# Shaping a nanobody against the strands of Lysinibacillus gp9

The surface this nanobody covers on protein gp9 from Lysinibacillus is made mostly of beta strands, with a short helix and a few loop residues alongside. It mixes hydrophobic side chains with acidic ones, and offers some backbone for hydrogen bonding.

Target sequence: MVKPIPLHLLIHTVVYHEYDPNSPFQDFYKAPVSIEFVRMEPSNKLITNSNGESVTSKATLFVDATFSNPIPSFIEKSKIVFEGKEYYVHVIDTLYTMINTPHHWELIL

Starting nanobody: QVQLQESGGGLVQAGGSLRLSCAASGSSVSLYVTTWYRQAPGKQREWVATMNERGSTLYASSVEGRFTLSRDNAKNTVYLQMNSLKPEDTAVYYCNLIRGFTEYWGQGTQVTVSS

The predicted pose of the binder on its target:
């Protein structure tokens, strides 16, 4: 069963830069988007990314389908900026409601 | 170091209104997410409302439509306008400023709503 994100935790704003290796821009990112009412949690756990590599997670970003805004399509290797620090998306977990709609996302950074 | 001073609490009859103030010193309130919590005797602290740095707001369902957050940058103060007050709103109200992973809390102000 998917746990709801308590509304009081949705206090952060991050800037999301979608990875695009075919971008005409120099840095392989689409134009940045500010996502409001998200939750950044600090982390220090070893994880395995989609390429099978071991990385140390620096944070998990929680994005709520109802209250976070806007919600872009999340892409691995994308950049998150929070408090002037850059994080890179290693794993994207989409958690679904019973009716096959996203409830929230957990981005492992 | 940021310090917060709440004011504006008091005794009011049901259906009445109060405006709580959260005045900050040591930094600008516009750099922070402002959150209000309340705690009634013998109960756990309850989240009331959040206003982010851009002025966007979220409210607990128990207060939505009755409470409104606003900010006055010139006075470095955040306000909680509480309308249509109910006895269930009786509590000590706490202001909280958040930036990144850091929080600052006020001392609280008492709101008492009589029937």

Residues are numbered sequentially along each chain, not by an antibody scheme. The structures here are computed, and every effect on binding comes from a calculation rather than an experiment.

In the starting model, the binder's framework residue W47 rests against the target's helical L7 and H8, while V33 in CDR1 and I98 in CDR3 meet the target's I11. CDR2 gathers around the target's S34, E36 and F37, and CDR3 reaches across to H12, M40, P42 and F82. Each design adds mutations to the template, meaning the best design so far.

## CDR2 and CDR3 on the strands

The binder with R54->Y in CDR2 and I98->W in CDR3 is predicted to be a much weaker hit than the starting template. R54 normally forms a hydrogen bond to the target's S34 and a salt bridge with E36, and I98 leans on I11. Tyrosine cannot supply the positive charge, and tryptophan may be too bulky. The model finds no reliable placement for this design, and either mutation could be responsible.

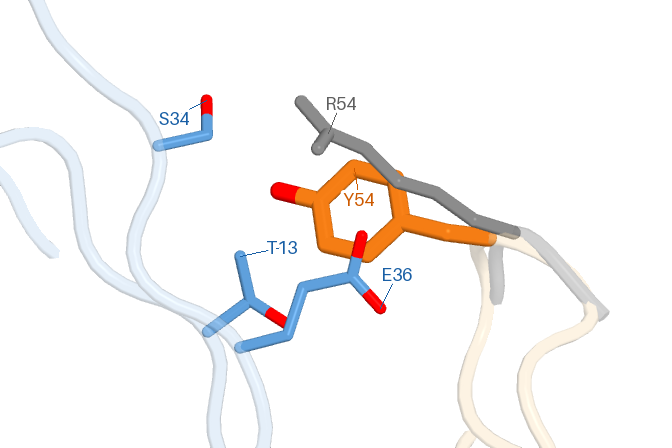
R54->Y laid onto the template's pose near T13, S34 and E36, with the old side chain in gray, the new one in orange and target residues in blue. The close-ups each come from a single predicted structure, whose polar contacts are dashed; the discussion ignores those that don't recur across predictions.

Applied together, S56->G in CDR2 and G100->K in CDR3 are predicted to be highly detrimental to binding. In the template, S56 hydrogen-bonds to the target's E36 and touches F37, while the backbone of G100 hydrogen-bonds to H12. One mutation removes a side chain and the other adds a long one where there was none. The binding pose becomes uncertain, and this design cannot separate the two effects.

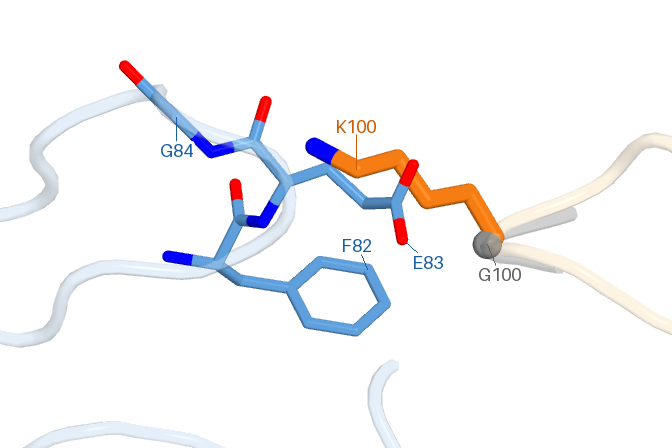
G100->K overlaid on the template's pose, beside the target's F82, E83 and G84.

## The edges of the interface

Relative to the template, T102->N in CDR3 makes the nanobody a far poorer binder in the prediction. T102 has no steady contact with the target, yet the mutant cannot be placed with confidence. The contacts do not explain this, though the branched threonine may help hold the loop's shape.

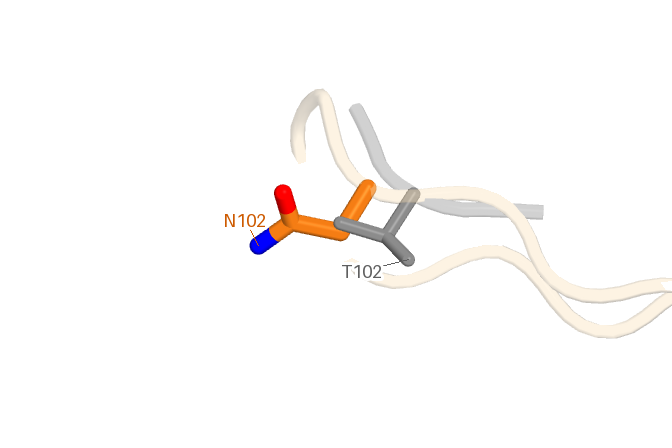
T102->N, with no target residue close enough to draw.

With E103->D, one position along in CDR3, the binder is a stronger predicted hit than the template. The mutation shortens the side chain and keeps its charge. Neither residue holds a contact with gp9, so any benefit is presumably indirect. D103 joins the template.

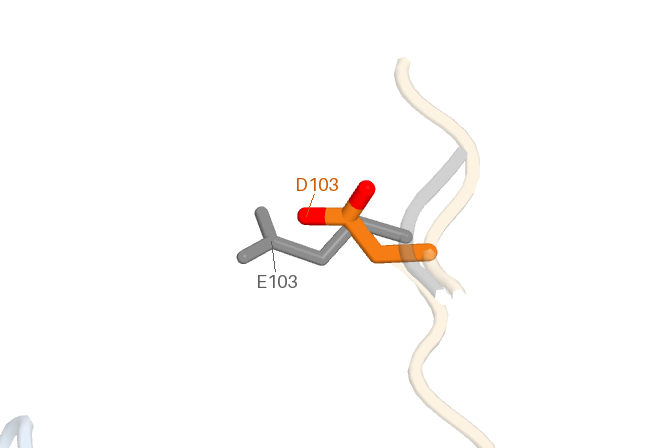
E103->D, with no target residue near enough to show.

Adding S28->P in CDR1 and Y59->H in CDR2 is predicted to be beneficial for binding. Position 28 has no lasting target contact before or after, and Y59 only grazes the target's L7, a touch that histidine gives up. Proline might stiffen CDR1, but no new contact accounts for the gain and neither mutation can claim it alone. Both are carried forward.

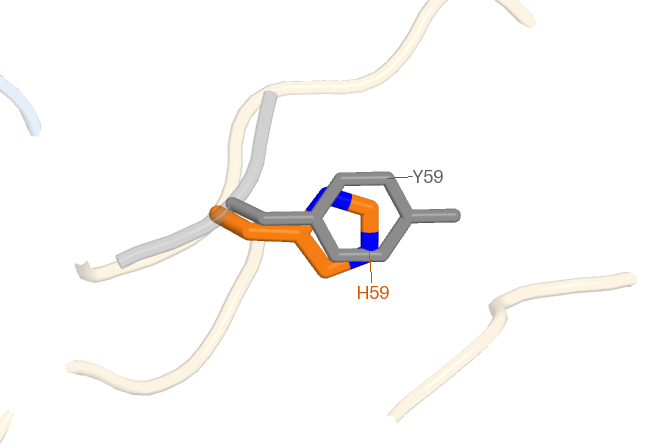
Y59->H, with no target residue within drawing range.

## From the target's I11 to E83

Compared with this template, V33->W in CDR1 is expected to give a far poorer binder. The compact valine sits against the target's I11, and with tryptophan there the model settles on no clear pose. Both residues are hydrophobic, so the likely problem is room for the large indole ring.

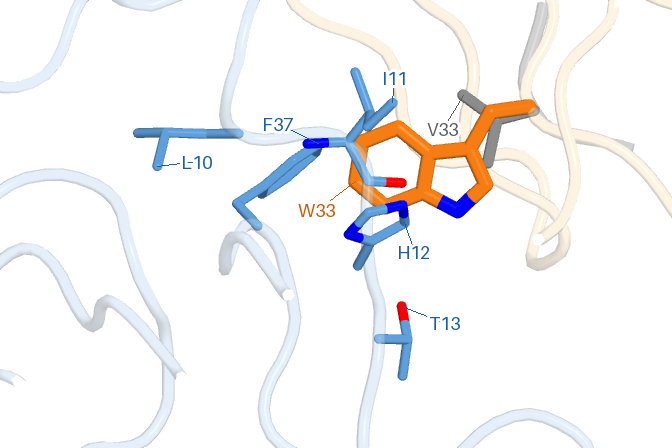
V33->W laid onto the template's pose, among the target's L10, I11, H12, T13 and F37.

The binder with G100->S in CDR3 is a much weaker hit than the template in the calculation. Glycine's backbone hydrogen bond to the target's H12 disappears, and serine bonds to E83 instead, through both backbone and side chain. The binder's R99 also loses a salt bridge with E83. Although the binder's E53 is no longer close to the like charge of E83, that relief and the new bonds apparently do not make up for the losses.

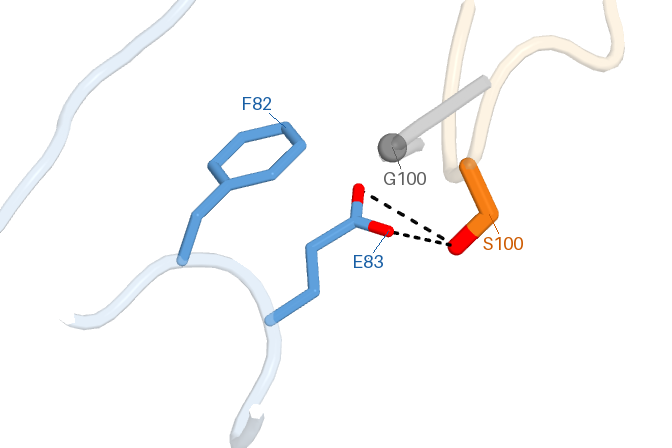
G100->S beside the target's F82 and E83.

Applied to the same template, R99->K in CDR3 is predicted to help binding. Lysine keeps arginine's salt bridge with the target's E83 and also lies against that residue. A slimmer positive side chain may fit this acidic loop position more snugly. K99 becomes part of the template.

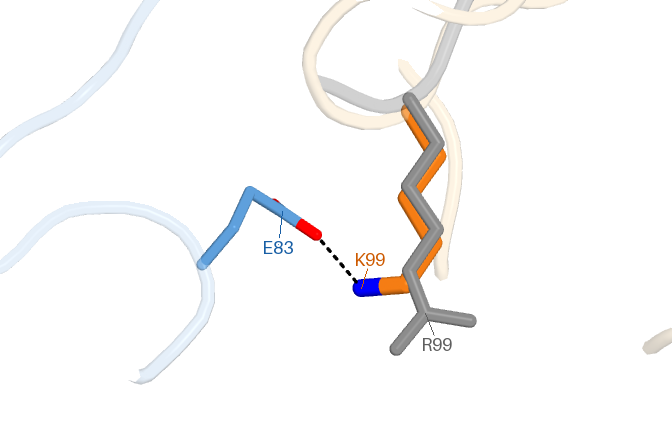
R99->K next to the target's E83.

On its own, G100->K makes the updated template a far poorer predicted binder. In place of glycine's backbone bond to H12, there is no dependable pose at all. Lysine might seem a good match for the nearby E83, but fit appears to matter more than charge. This mutation may well have been enough to sink its earlier pairing with S56->G.

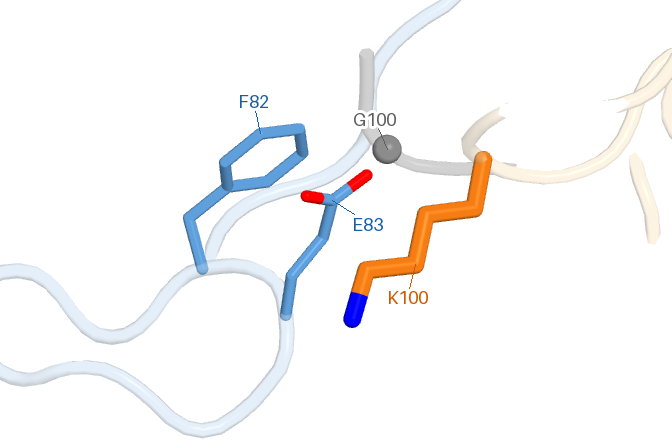
G100->K with the target's F82 and E83.

The binder carrying T50->L in CDR2 and F101->I in CDR3 is modelled as a much weaker hit. T50 only brushes the target's I11, whereas F101 spreads its ring against H12, M40, P42 and F82. Leucine could crowd the first site, and isoleucine could cover too little of the second. The predicted complex is too uncertain to tell which matters.

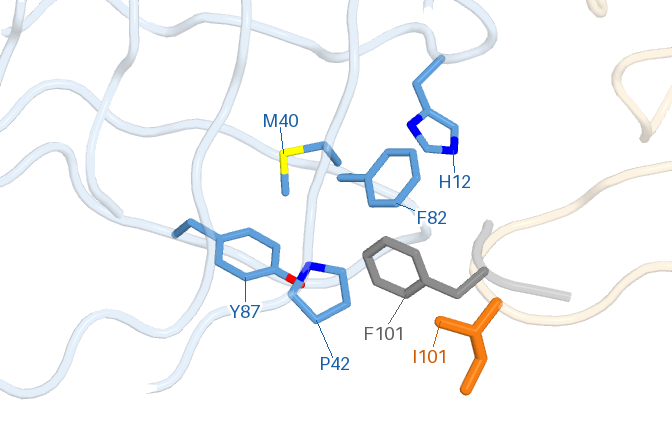
F101->I placed on the template's pose, with the target's H12, M40, P42, F82 and Y87.

G100->N is predicted to be strongly detrimental to binding. Asparagine loses the backbone bond to H12 and makes only glancing contact with E83. Its neighbours suffer too, as K99 loses its salt bridge with E83 and F101 comes away from M40. Taken with serine and lysine, this suggests that CDR3 needs glycine's tiny size or backbone freedom to seat itself.

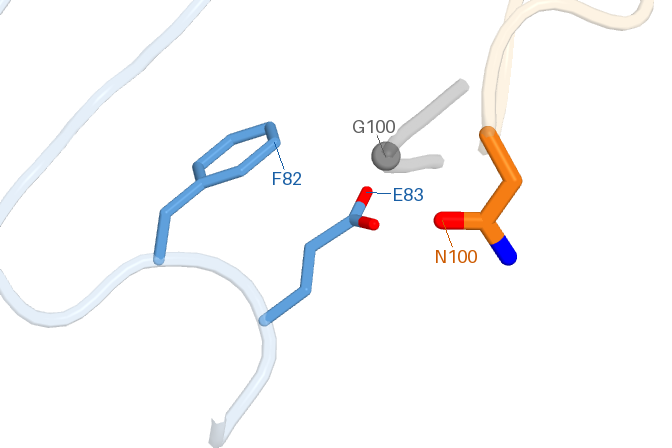
G100->N near the target's F82 and E83.

## Around the target's E36 and F37

Relative to the template, S56->D in CDR2 with I98->L in CDR3 yields a far poorer binder in the model. Aspartate puts a negative charge where serine bonds to the acidic E36 and touches F37, so repulsion is plausible. Leucine changes the branching of the side chain that meets I11, which could also hurt. With no trustworthy pose, the cause stays open.

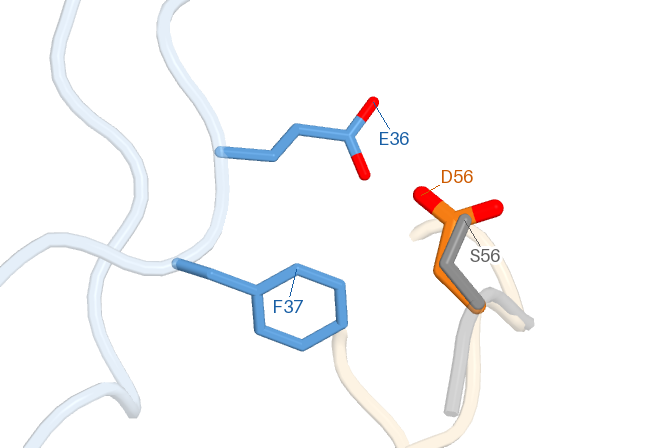
S56->D superimposed on the template's pose, by the target's E36 and F37.

The binder with S56->A alone is a comparable predicted hit to the template. Alanine gives up the hydrogen bond to E36 but stays against F37. That bond therefore seems dispensable, perhaps because the binder's N52 and R54 also engage E36. The template keeps its serine.

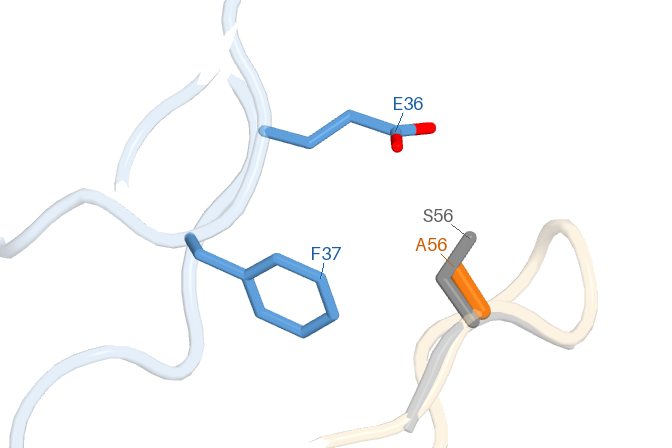
S56->A beside the target's E36 and F37.

Together, T35->D in CDR1 and S56->N are predicted to be neutral for binding. Aspartate just skims the target's I11, as threonine does, and asparagine reproduces serine's bond to E36 and its contact with F37. Similar contacts fit the similar result, and neither mutation is kept.

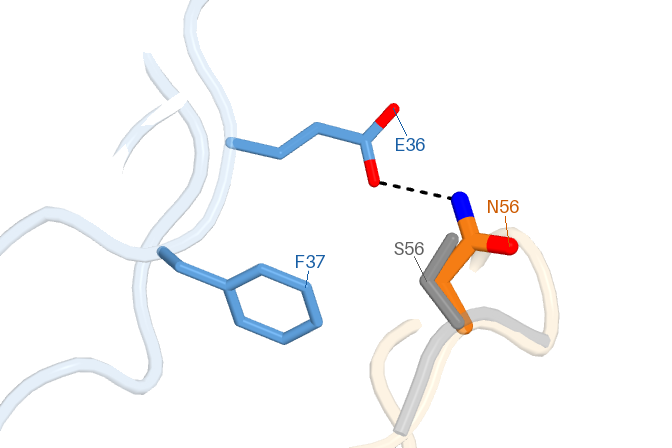
S56->N with the target's E36 and F37.

Against the template, S56->H with F101->W makes a better predicted binder. Histidine preserves the bond to E36 and the contact with F37. Tryptophan no longer leans on H12, but it still covers M40, P42 and F82 and adds a hydrogen bond to the backbone of M40, something phenylalanine's ring cannot donate. That bond is an appealing explanation, although histidine may contribute as well. Both mutations enter the template.

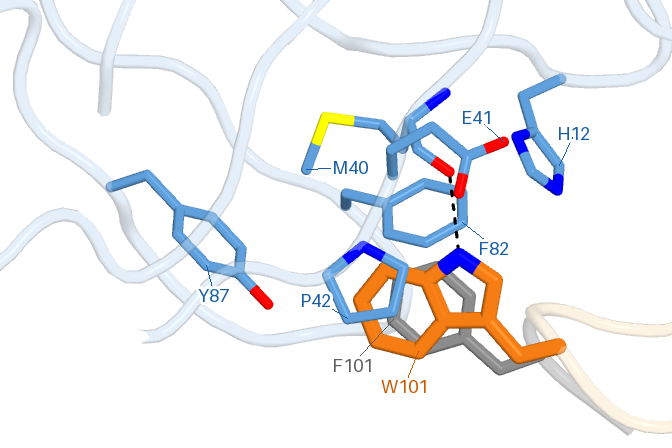
F101->W among the target's H12, M40, E41, P42, F82 and Y87.

With N52->Y in CDR2, the binder is predicted to be a much weaker hit than the new template. Asparagine hydrogen-bonds to E36 while lying against F37, and the tyrosine version has no convincing pose. Tyrosine can donate a hydrogen bond too, but its ring probably crowds the site and carries the donor too far out.

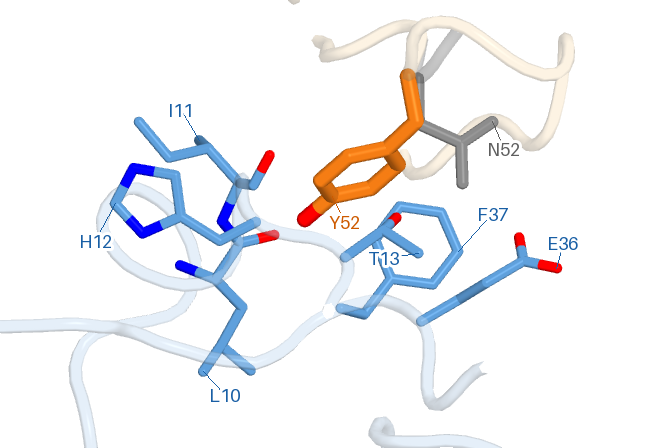
N52->Y laid onto the template's pose, with the target's E36, F37 and L10 through T13.

## The whole interface

The best design combines S28->P, S56->H, Y59->H, R99->K, F101->W and E103->D. It is predicted to bind far better than the starting nanobody, and its interface is modelled with confidence.

Final nanobody: QVQLQESGGGLVQAGGSLRLSCAASGSPVSLYVTTWYRQAPGKQREWVATMNERGHTLHASSVEGRFTLSRDNAKNTVYLQMNSLKPEDTAVYYCNLIKGWTDYWGQGTQVTVSS

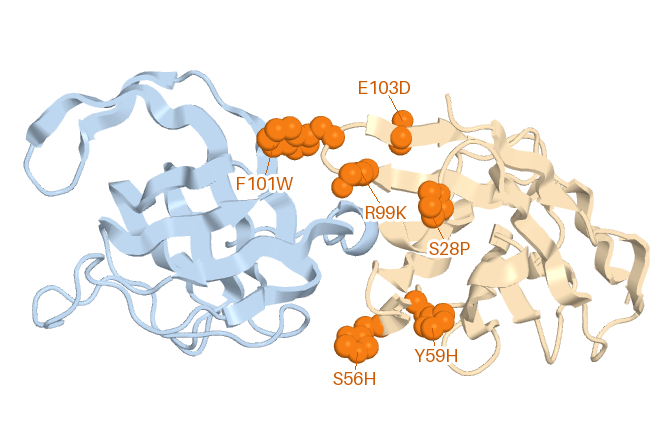
The final complex, with gp9 in pale blue, the binder in pale orange and side chains that differ from the start as orange spheres.

In CDR3, the predictions favor glycine at 100, with its backbone bonded to the target's H12, and lysine at 99 to pair with E83. Position 101 suits a large aromatic over M40, P42 and F82, with tryptophan in the best design. Compact hydrophobic residues, V33 and I98, cover the target's I11, while W47 covers L7 and H8.

In CDR2, the favored arrangement surrounds the target's E36 with hydrogen-bond donors and a positive charge, from N52, H56 and R54, while the binder's L58 lies against F37 and F67. Position 56 is forgiving, with serine, alanine, asparagine and histidine all appearing in designs that hold up.

The predictions argue against replacing G100, putting bulky aromatics at 33 or 52, and swapping T102 for asparagine. They also give reason for caution, though only from paired mutations, about removing the charge at 54, placing an acid at 56, reshaping I98, enlarging T50 or losing the ring at 101.